Engineer: The target is a hemerythrin domain-containing protein from Rubrivivax.

Its sequence: MSADAAVSSVPTTARAARPTRPERVHVPAPEGFEALDRTHREVQAMLGRFSALLDHVDDNGPDEEARRMAAEIRAFFDGHARQHHADEERLVFPSLLNSGNADLVHHVKRLQQDHGWLEEDWLELAPQIEAIERGYNWYDLPMLRHALPVFAALYDEHIVLEETVVYPAAKGHQQALAAGVSARTGS

The starting minibinder: MRDRDRRRDRRRERRERRDEEERHEERRKQFLKFFKRHFQRMLSRIDEDFFSSRLYEDYQEFFIFFLEELLEFLDRGEEEARRDRR

Predicted complex (target, then binder):
């Protein structure tokens, strides 16, 4: 009766197959906001690596190091960065859009627009980075050098608005919700 | 025999000219796409604080670059039109 020790044969579909209830309004726990903040640091670091990639390619062409840097940058902006935007739109923004606070709604709508613009910009840049990653020579370095500062600045201002206005408001909403729930049940 | 070589040279020159024109048109389309998109974004975000922001500085250099590309593009088009008008 130790067949359970052969864990590799236990199908993982049981975990993947269990649908949960439709999610309640999911306000991230404080640890969730720390994860969101951590991704912002990764975005900033990756934008720095993007700049370093362009300097490297300028000096050396799309050599082995450039290809590794390009692969890392592409994987990040294709995957983790896009997932981060989706997580904010699913988990952070909805409660603020329904807050009745016109200034907060305006800020959140601007952030949603930013996500569209950032993702649109990345779709334009990604084929260029892929060309570097594959060692091809048809990338447009002058265009990349002028596009990157604008792409980075949009991210920087986007992150500042999230961290100084929107995340604090979302945390405050979470605290108010928890206080209301406690008052109701504690009676 | 020598005429065959000249015809090969003229065909090669015509293909090269067509390829250049296609690259020129593709660059023009790319320029207009980038310019329109980022110009619209700049216009949508202009406020009192914009002109002291890092974003303005980066847009400024971006637009200077694209204006220089536009001028170079227009100069090439005028030279081609002048040659073709003969």
């Amino acid at each position: 009766m130790s067949a359970d020790a052969a864990v590799s044969s236990v199908p993982t579909t049981a975990r993947a197959a269990r649908p949960t209830r439709p999610e309640r309004v999911h306000v991230p726990a404080p640890e969730g906001f720390e994860a969101l903040d951590r991704t912002h640091r990764e975005v900033q670091a990756m934008l720095g690596r993007f700049s370093a990639l362009l300097d490297h390619v300028d000096d050396n062409g799309p050599d082995e190091e450039a290809r590794r840097m390009a692969a890392e940058i592409r994987a990040f902006f294709d995957g983790h960065a896009r997932q981060h935007h989706a997580d904010e739109e699913r988990l952070v923004f909805p409660s603020l859009l329904n807050s009745g606070n016109a200034d907060l709604v305006h800020h959140v709508k601007r952030l949603q627009q930013d996500h569209g613009w950032l993702e649109e910009d990345w779709l334009e840049l990604a084929p260029q980075i892929e060309a570097i990653e594959r060692g091809y020579n048809w990338y447009d370095l002058p265009m990349l050098r002028h596009a990157l500062p604008v792409f980075a600045a949009l991210y920087d201002e986007h992150i500042v608005l999230e961290e100084t206005v929107v995340y604090p408001a979302a945390k405050g909403h979470q605290q108010a919700l928890a206080a209301g729930v406690s008052a109701r049940t504690g009676s | 025999m020598r005429d065959r070589d000249r015809r090969r040279d003229r065909r090669r020159e015509r293909r090269e000219r067509r390829d250049e024109e296609e690259r020129h048109e593709e660059r023009r389309k790319q320029f207009l796409k980038f310019f329109k998109r980022h110009f619209q974004r700049m216009l949508s975000r202009i406020d009192e604080d914009f002109f002291s922001s890092r974003l303005y500085e980066d847009y400024q250099e971006f637009f200077i670059f694209f204006l220089e590309e536009l001028l170079e593009f227009l100069d090439r088009g005028e030279e081609e039109a002048r040659r073709d008008r003969r």

Where does it sit?

Analyst: On a mostly helical face, with charged residues such as D114, D121 and E124 alongside nonpolar W117, M143 and V150. Here, residues numbered above 100 are the target's and the rest are the binder's. All structures and binding effects are computed rather than measured, and may be mistaken.

Engineer: The first candidate combines F34→M and F62→L. F34 in helix 1 rests against E124 and M143, and F62 in helix 2 against H146 and V150. What happens to binding?

Analyst: It is predicted to strengthen, making this the current lead. Both replacements keep those partners, while R27 gains a salt bridge to D140 and F31 meets M143. Slimmer side chains may seat better, though this candidate cannot separate the two mutations.

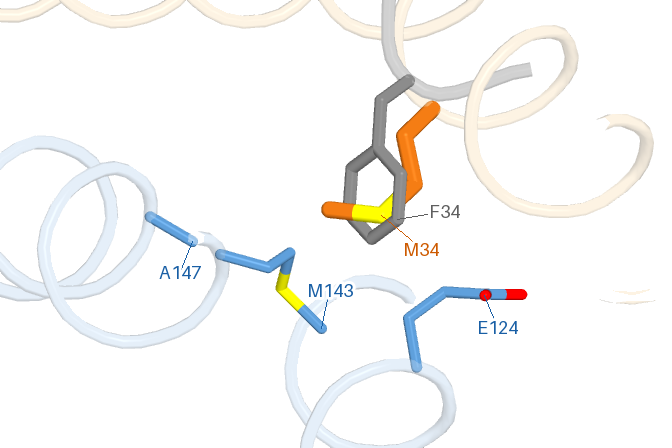
F34→M near target E124, M143 and A147, with the old side chain gray, the new one orange and target residues blue. The close-ups each come from a single predicted structure, whose polar contacts are dashed; the text counts only contacts that most of the models share.

Engineer: In the current lead, K33 in helix 1 has no lasting target contact. What affinity change is expected for K33→L?

Analyst: None to speak of, so K33 stays. Leucine finds no partner either, although contacts shuffle elsewhere.

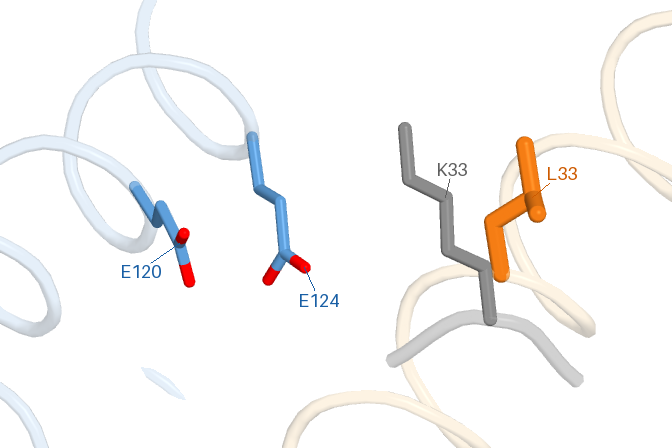
K33→L near target E120 and E124.

Engineer: L67 in helix 2 also lacks a steady partner. Does L67→A bind less well than the current lead?

Analyst: No, it is predicted to bind better, and is carried forward. Alanine makes no steady contact, and R45 loses its hydrogen bond to Q113, so the contacts don't explain the gain.

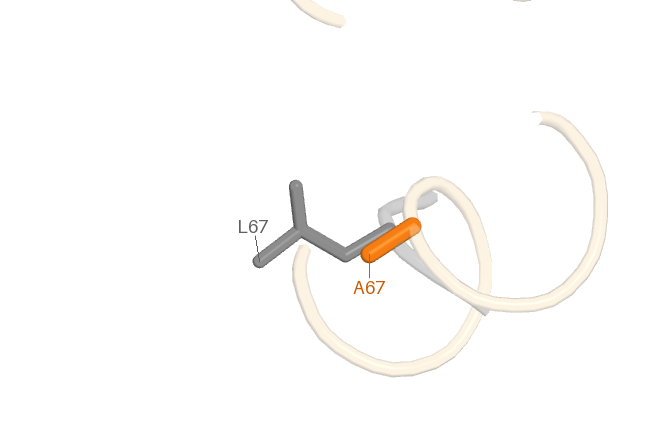
L67→A, with no target residue close enough to draw.

Engineer: In helix 2, L55 lies against A153 and E157, and F65 against P142, M143 and H146. What do L55→Y and F65→Q do together?

Analyst: They weaken predicted binding greatly and are dropped. The binder has no reliable placement. Tyrosine may crowd its spot, or polar glutamine may cover the other patch poorly.

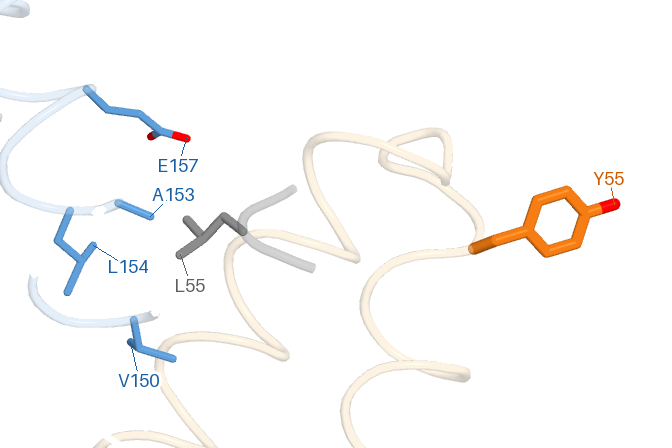
L55→Y, overlaid on the earlier pose, near target V150, A153, L154 and E157.

Engineer: R27 in helix 1 forms that salt bridge with D140. What is the expected affinity change for R27→A?

Analyst: A large decrease, so R27 stays. The binder's position becomes uncertain, suggesting that this charge pair anchors one end of the interface.

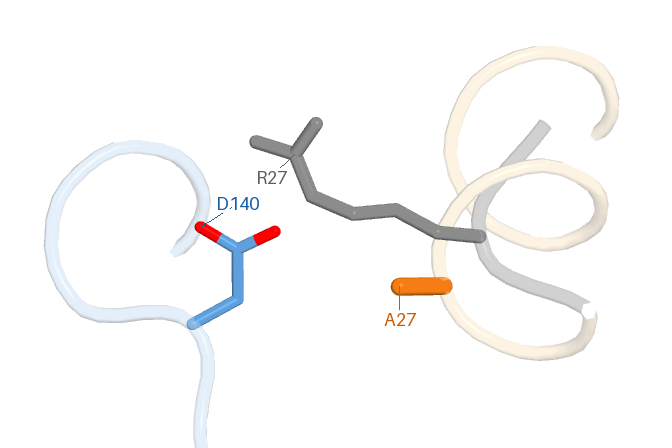
R27→A, overlaid on the earlier pose, near target D140.

Engineer: M34 contacts E124 and M143. Does the reversion M34→F bind less well?

Analyst: Yes, much less well in the prediction, so methionine remains. Phenylalanine keeps M143 but trades E124 for A147, and R37 loses its salt bridge to E120. Flexible methionine probably fits where a rigid ring cannot.

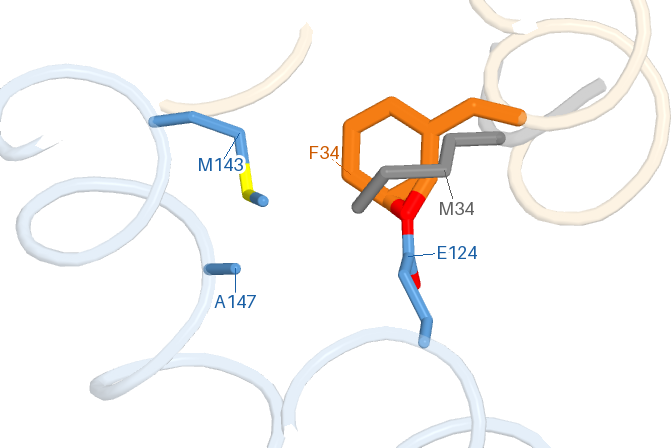
M34→F near target E124, M143 and A147.

Engineer: F31 in helix 1 leans on M143. What does F31→H do to binding?

Analyst: It weakens it in the model and is dropped. Histidine keeps M143 and adds a hydrogen bond to D140, but that apparently cannot repay the loss of a greasier ring beside methionine.

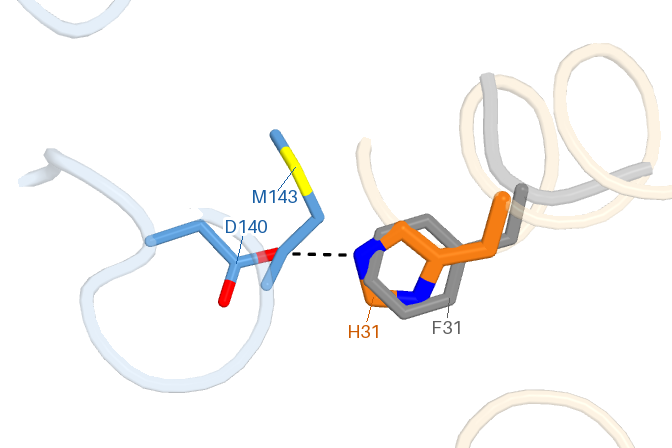
F31→H near target D140 and M143.

Engineer: R23 in helix 1 grazes W138. What affinity change is expected for R23→Y?

Analyst: Essentially none, and the current lead stands. Tyrosine makes no lasting contact, so the position seems peripheral.

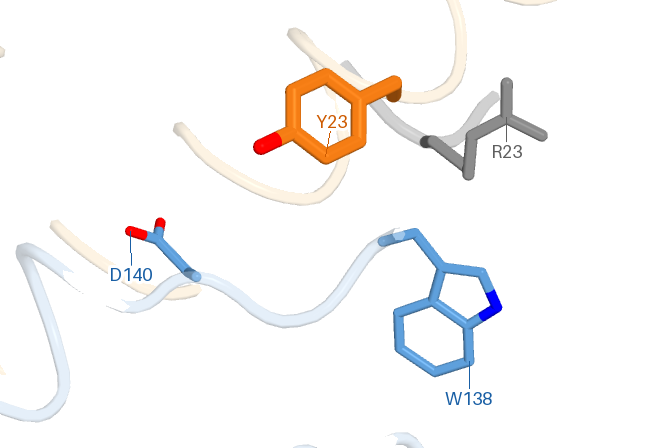
R23→Y near target W138 and D140.

Engineer: D58 in helix 2 sits against P149 and V150. Does D58→L bind less well?

Analyst: No, predicted binding improves, and this becomes the current lead. Leucine rests on P149, and nonpolar surroundings probably suit it better than a carboxylate. Elsewhere, D49 gains a hydrogen bond to H106 and R45 recovers its bond to Q113, which may contribute.

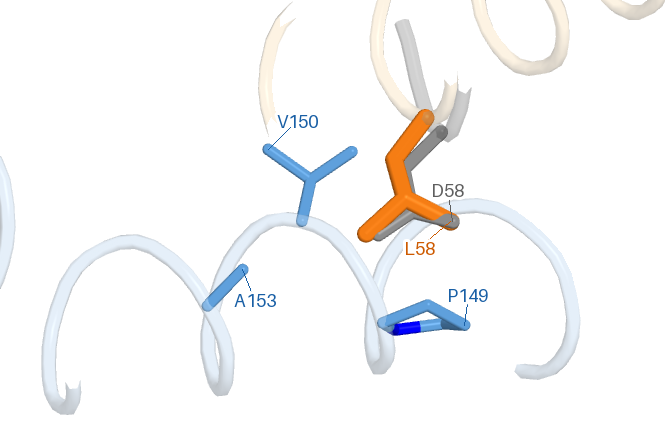
D58→L near target P149, V150 and A153.

Engineer: L55 now contacts V150, A153, L154 and E157, and nearby Y59 contacts V150. What do L55→A and Y59→I do?

Analyst: They weaken computed binding and are discarded. Neither replacement holds a contact, the binder shifts, and F31 and M34 leave M143. Lost bulk around V150 is a plausible cause, but either mutation could be responsible.

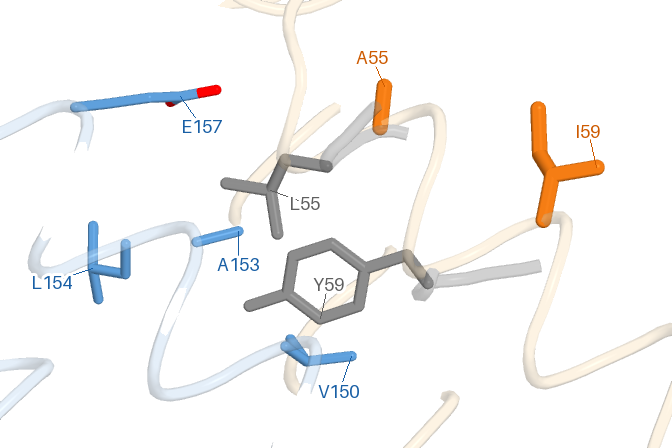
L55→A and Y59→I near target V150, A153, L154 and E157.

Engineer: E48, in the loop between the helices, just brushes H106. What affinity change is expected for E48→N?

Analyst: Nothing notable, so E48 stays. Asparagine has no steady partner, and neighboring D49 loses its salt bridge to R110 at no evident cost.

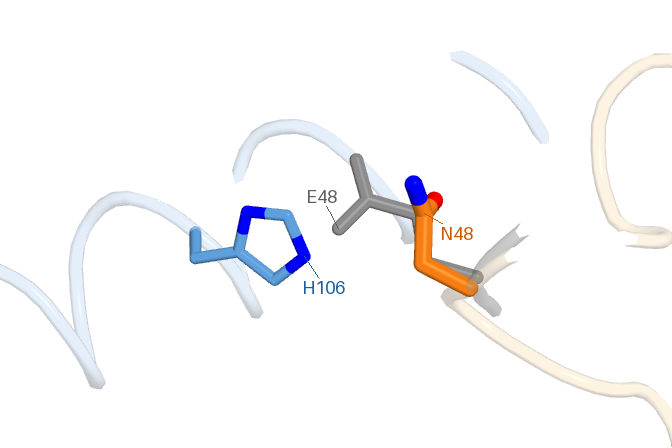
E48→N near target H106.

Engineer: R2, at the start of helix 1, has no regular target contact. Does R2→K bind less well?

Analyst: No, just as well by prediction, leaving the current lead unchanged. Lysine keeps the charge and likewise stays clear of the target.

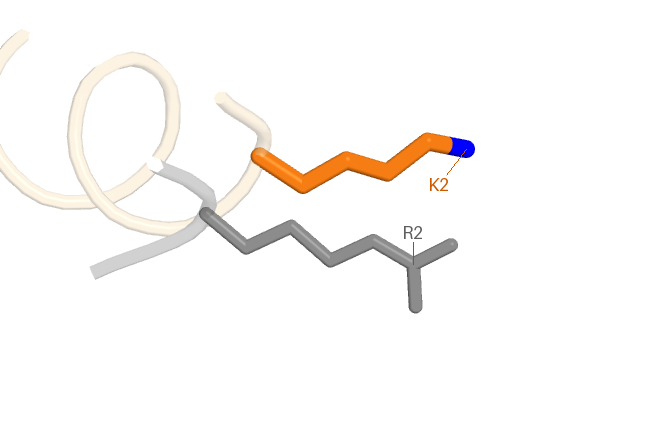
R2→K, with the old binder overlaid on the new pose and no target residue close enough to draw.

Engineer: Loop residue D49 lies against H106 and R110, hydrogen-bonds to both, the latter through backbone, and salt-bridges R110. What does D49→A do?

Analyst: It sharply weakens predicted binding, so D49 is kept. Alanine holds none of those contacts, and F51 comes off W117. Since E48→N tolerates losing the salt bridge, aspartate's wider network probably positions the loop.

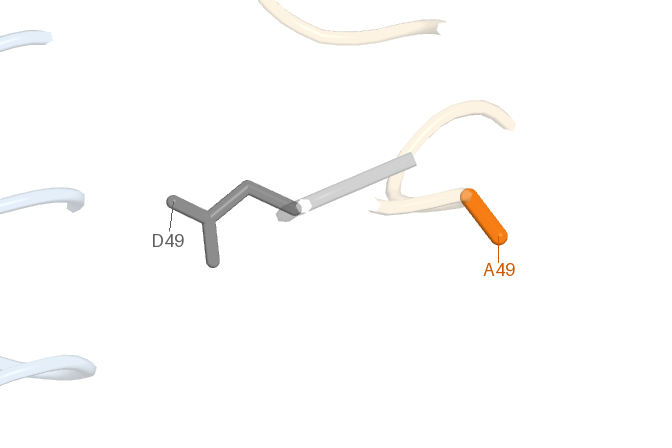
D49→A, with the old binder overlaid on the new pose and no target residue close enough to draw.

Engineer: R45 in helix 1 lies against W117 and the like-charged R110, hydrogen-bonds to Q113 and salt-bridges D114. Loop residue F50 has a backbone hydrogen bond with R110. What affinity change is expected for R45→K with F50→T?

Analyst: A large decrease, and both are dropped. Lysine holds no contact, threonine only skims R110 and E157, and D49 loses its hydrogen bonds. Arginine's flat, multiply bonding tip may be needed, or threonine may distort the loop.

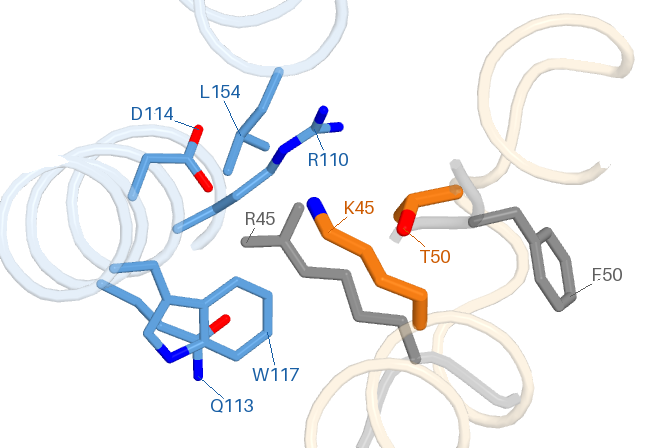
R45→K and F50→T near target R110, Q113, D114, W117 and L154.

Engineer: S44 in helix 1 lightly touches Q113 and W117. Does S44→W bind less well?

Analyst: Yes, the model has it weaker, so serine stays. Position 44 gains a backbone hydrogen bond with Q113, but D49 loses its bonds to H106 and R110. The bulky ring may displace the loop.

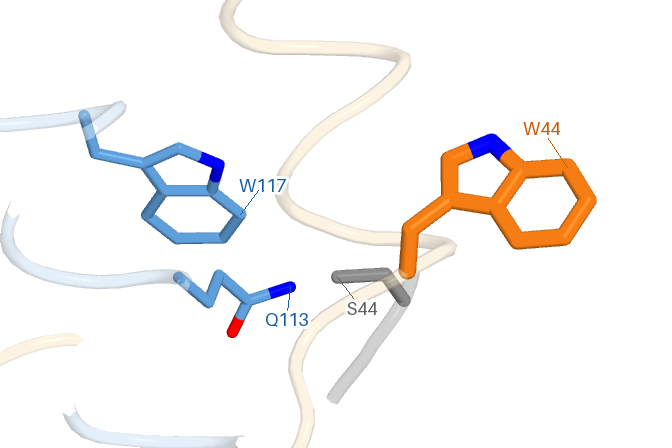
S44→W near target Q113 and W117.

Engineer: Which design comes out best?

Analyst: The one carrying F34→M, F62→L, L67→A and D58→L. It is predicted to bind far better than the start, with a confidently modelled interface.

Its sequence: MRDRDRRRDRRRERRERRDEEERHEERRKQFLKMFKRHFQRMLSRIDEDFFSSRLYELYQELFIFFAEELLEFLDRGEEEARRDRR

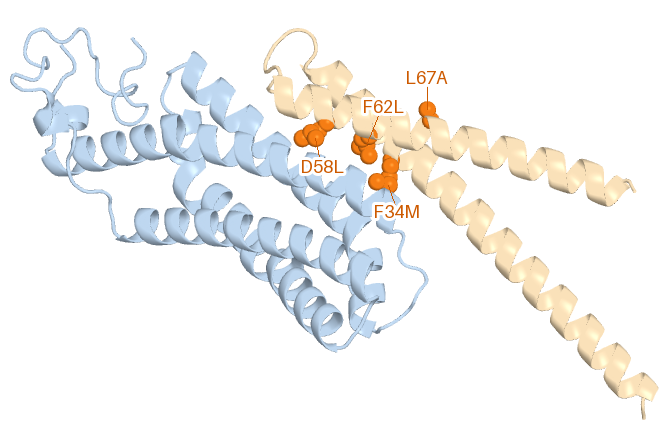
The final complex, with the target pale blue, the binder pale orange and side chains that differ from the start as orange spheres.

Engineer: What does this target want from a binder?

Analyst: The predictions favor charged anchors around nonpolar packing. R27 pairs with D140, and D49 engages H106 and R110. Between them, R37, R41 and R45 meet the acidic stretch from D114 to E124, though none is tested alone. M143 suits a nonpolar ring at 31 and flexible methionine at 34, and P149 suits leucine at 58. L55, Y59, L62 and F65 cover the surface around H146 and V150, with their individual contributions unresolved. Alanine is favored at 67, for unclear reasons.

The predictions argue against trimming R27 or D49 to alanine, against histidine at 31, and against bulky rings at 34 or 44. The substitutions tried at 2, 23, 33 and 48 make little difference.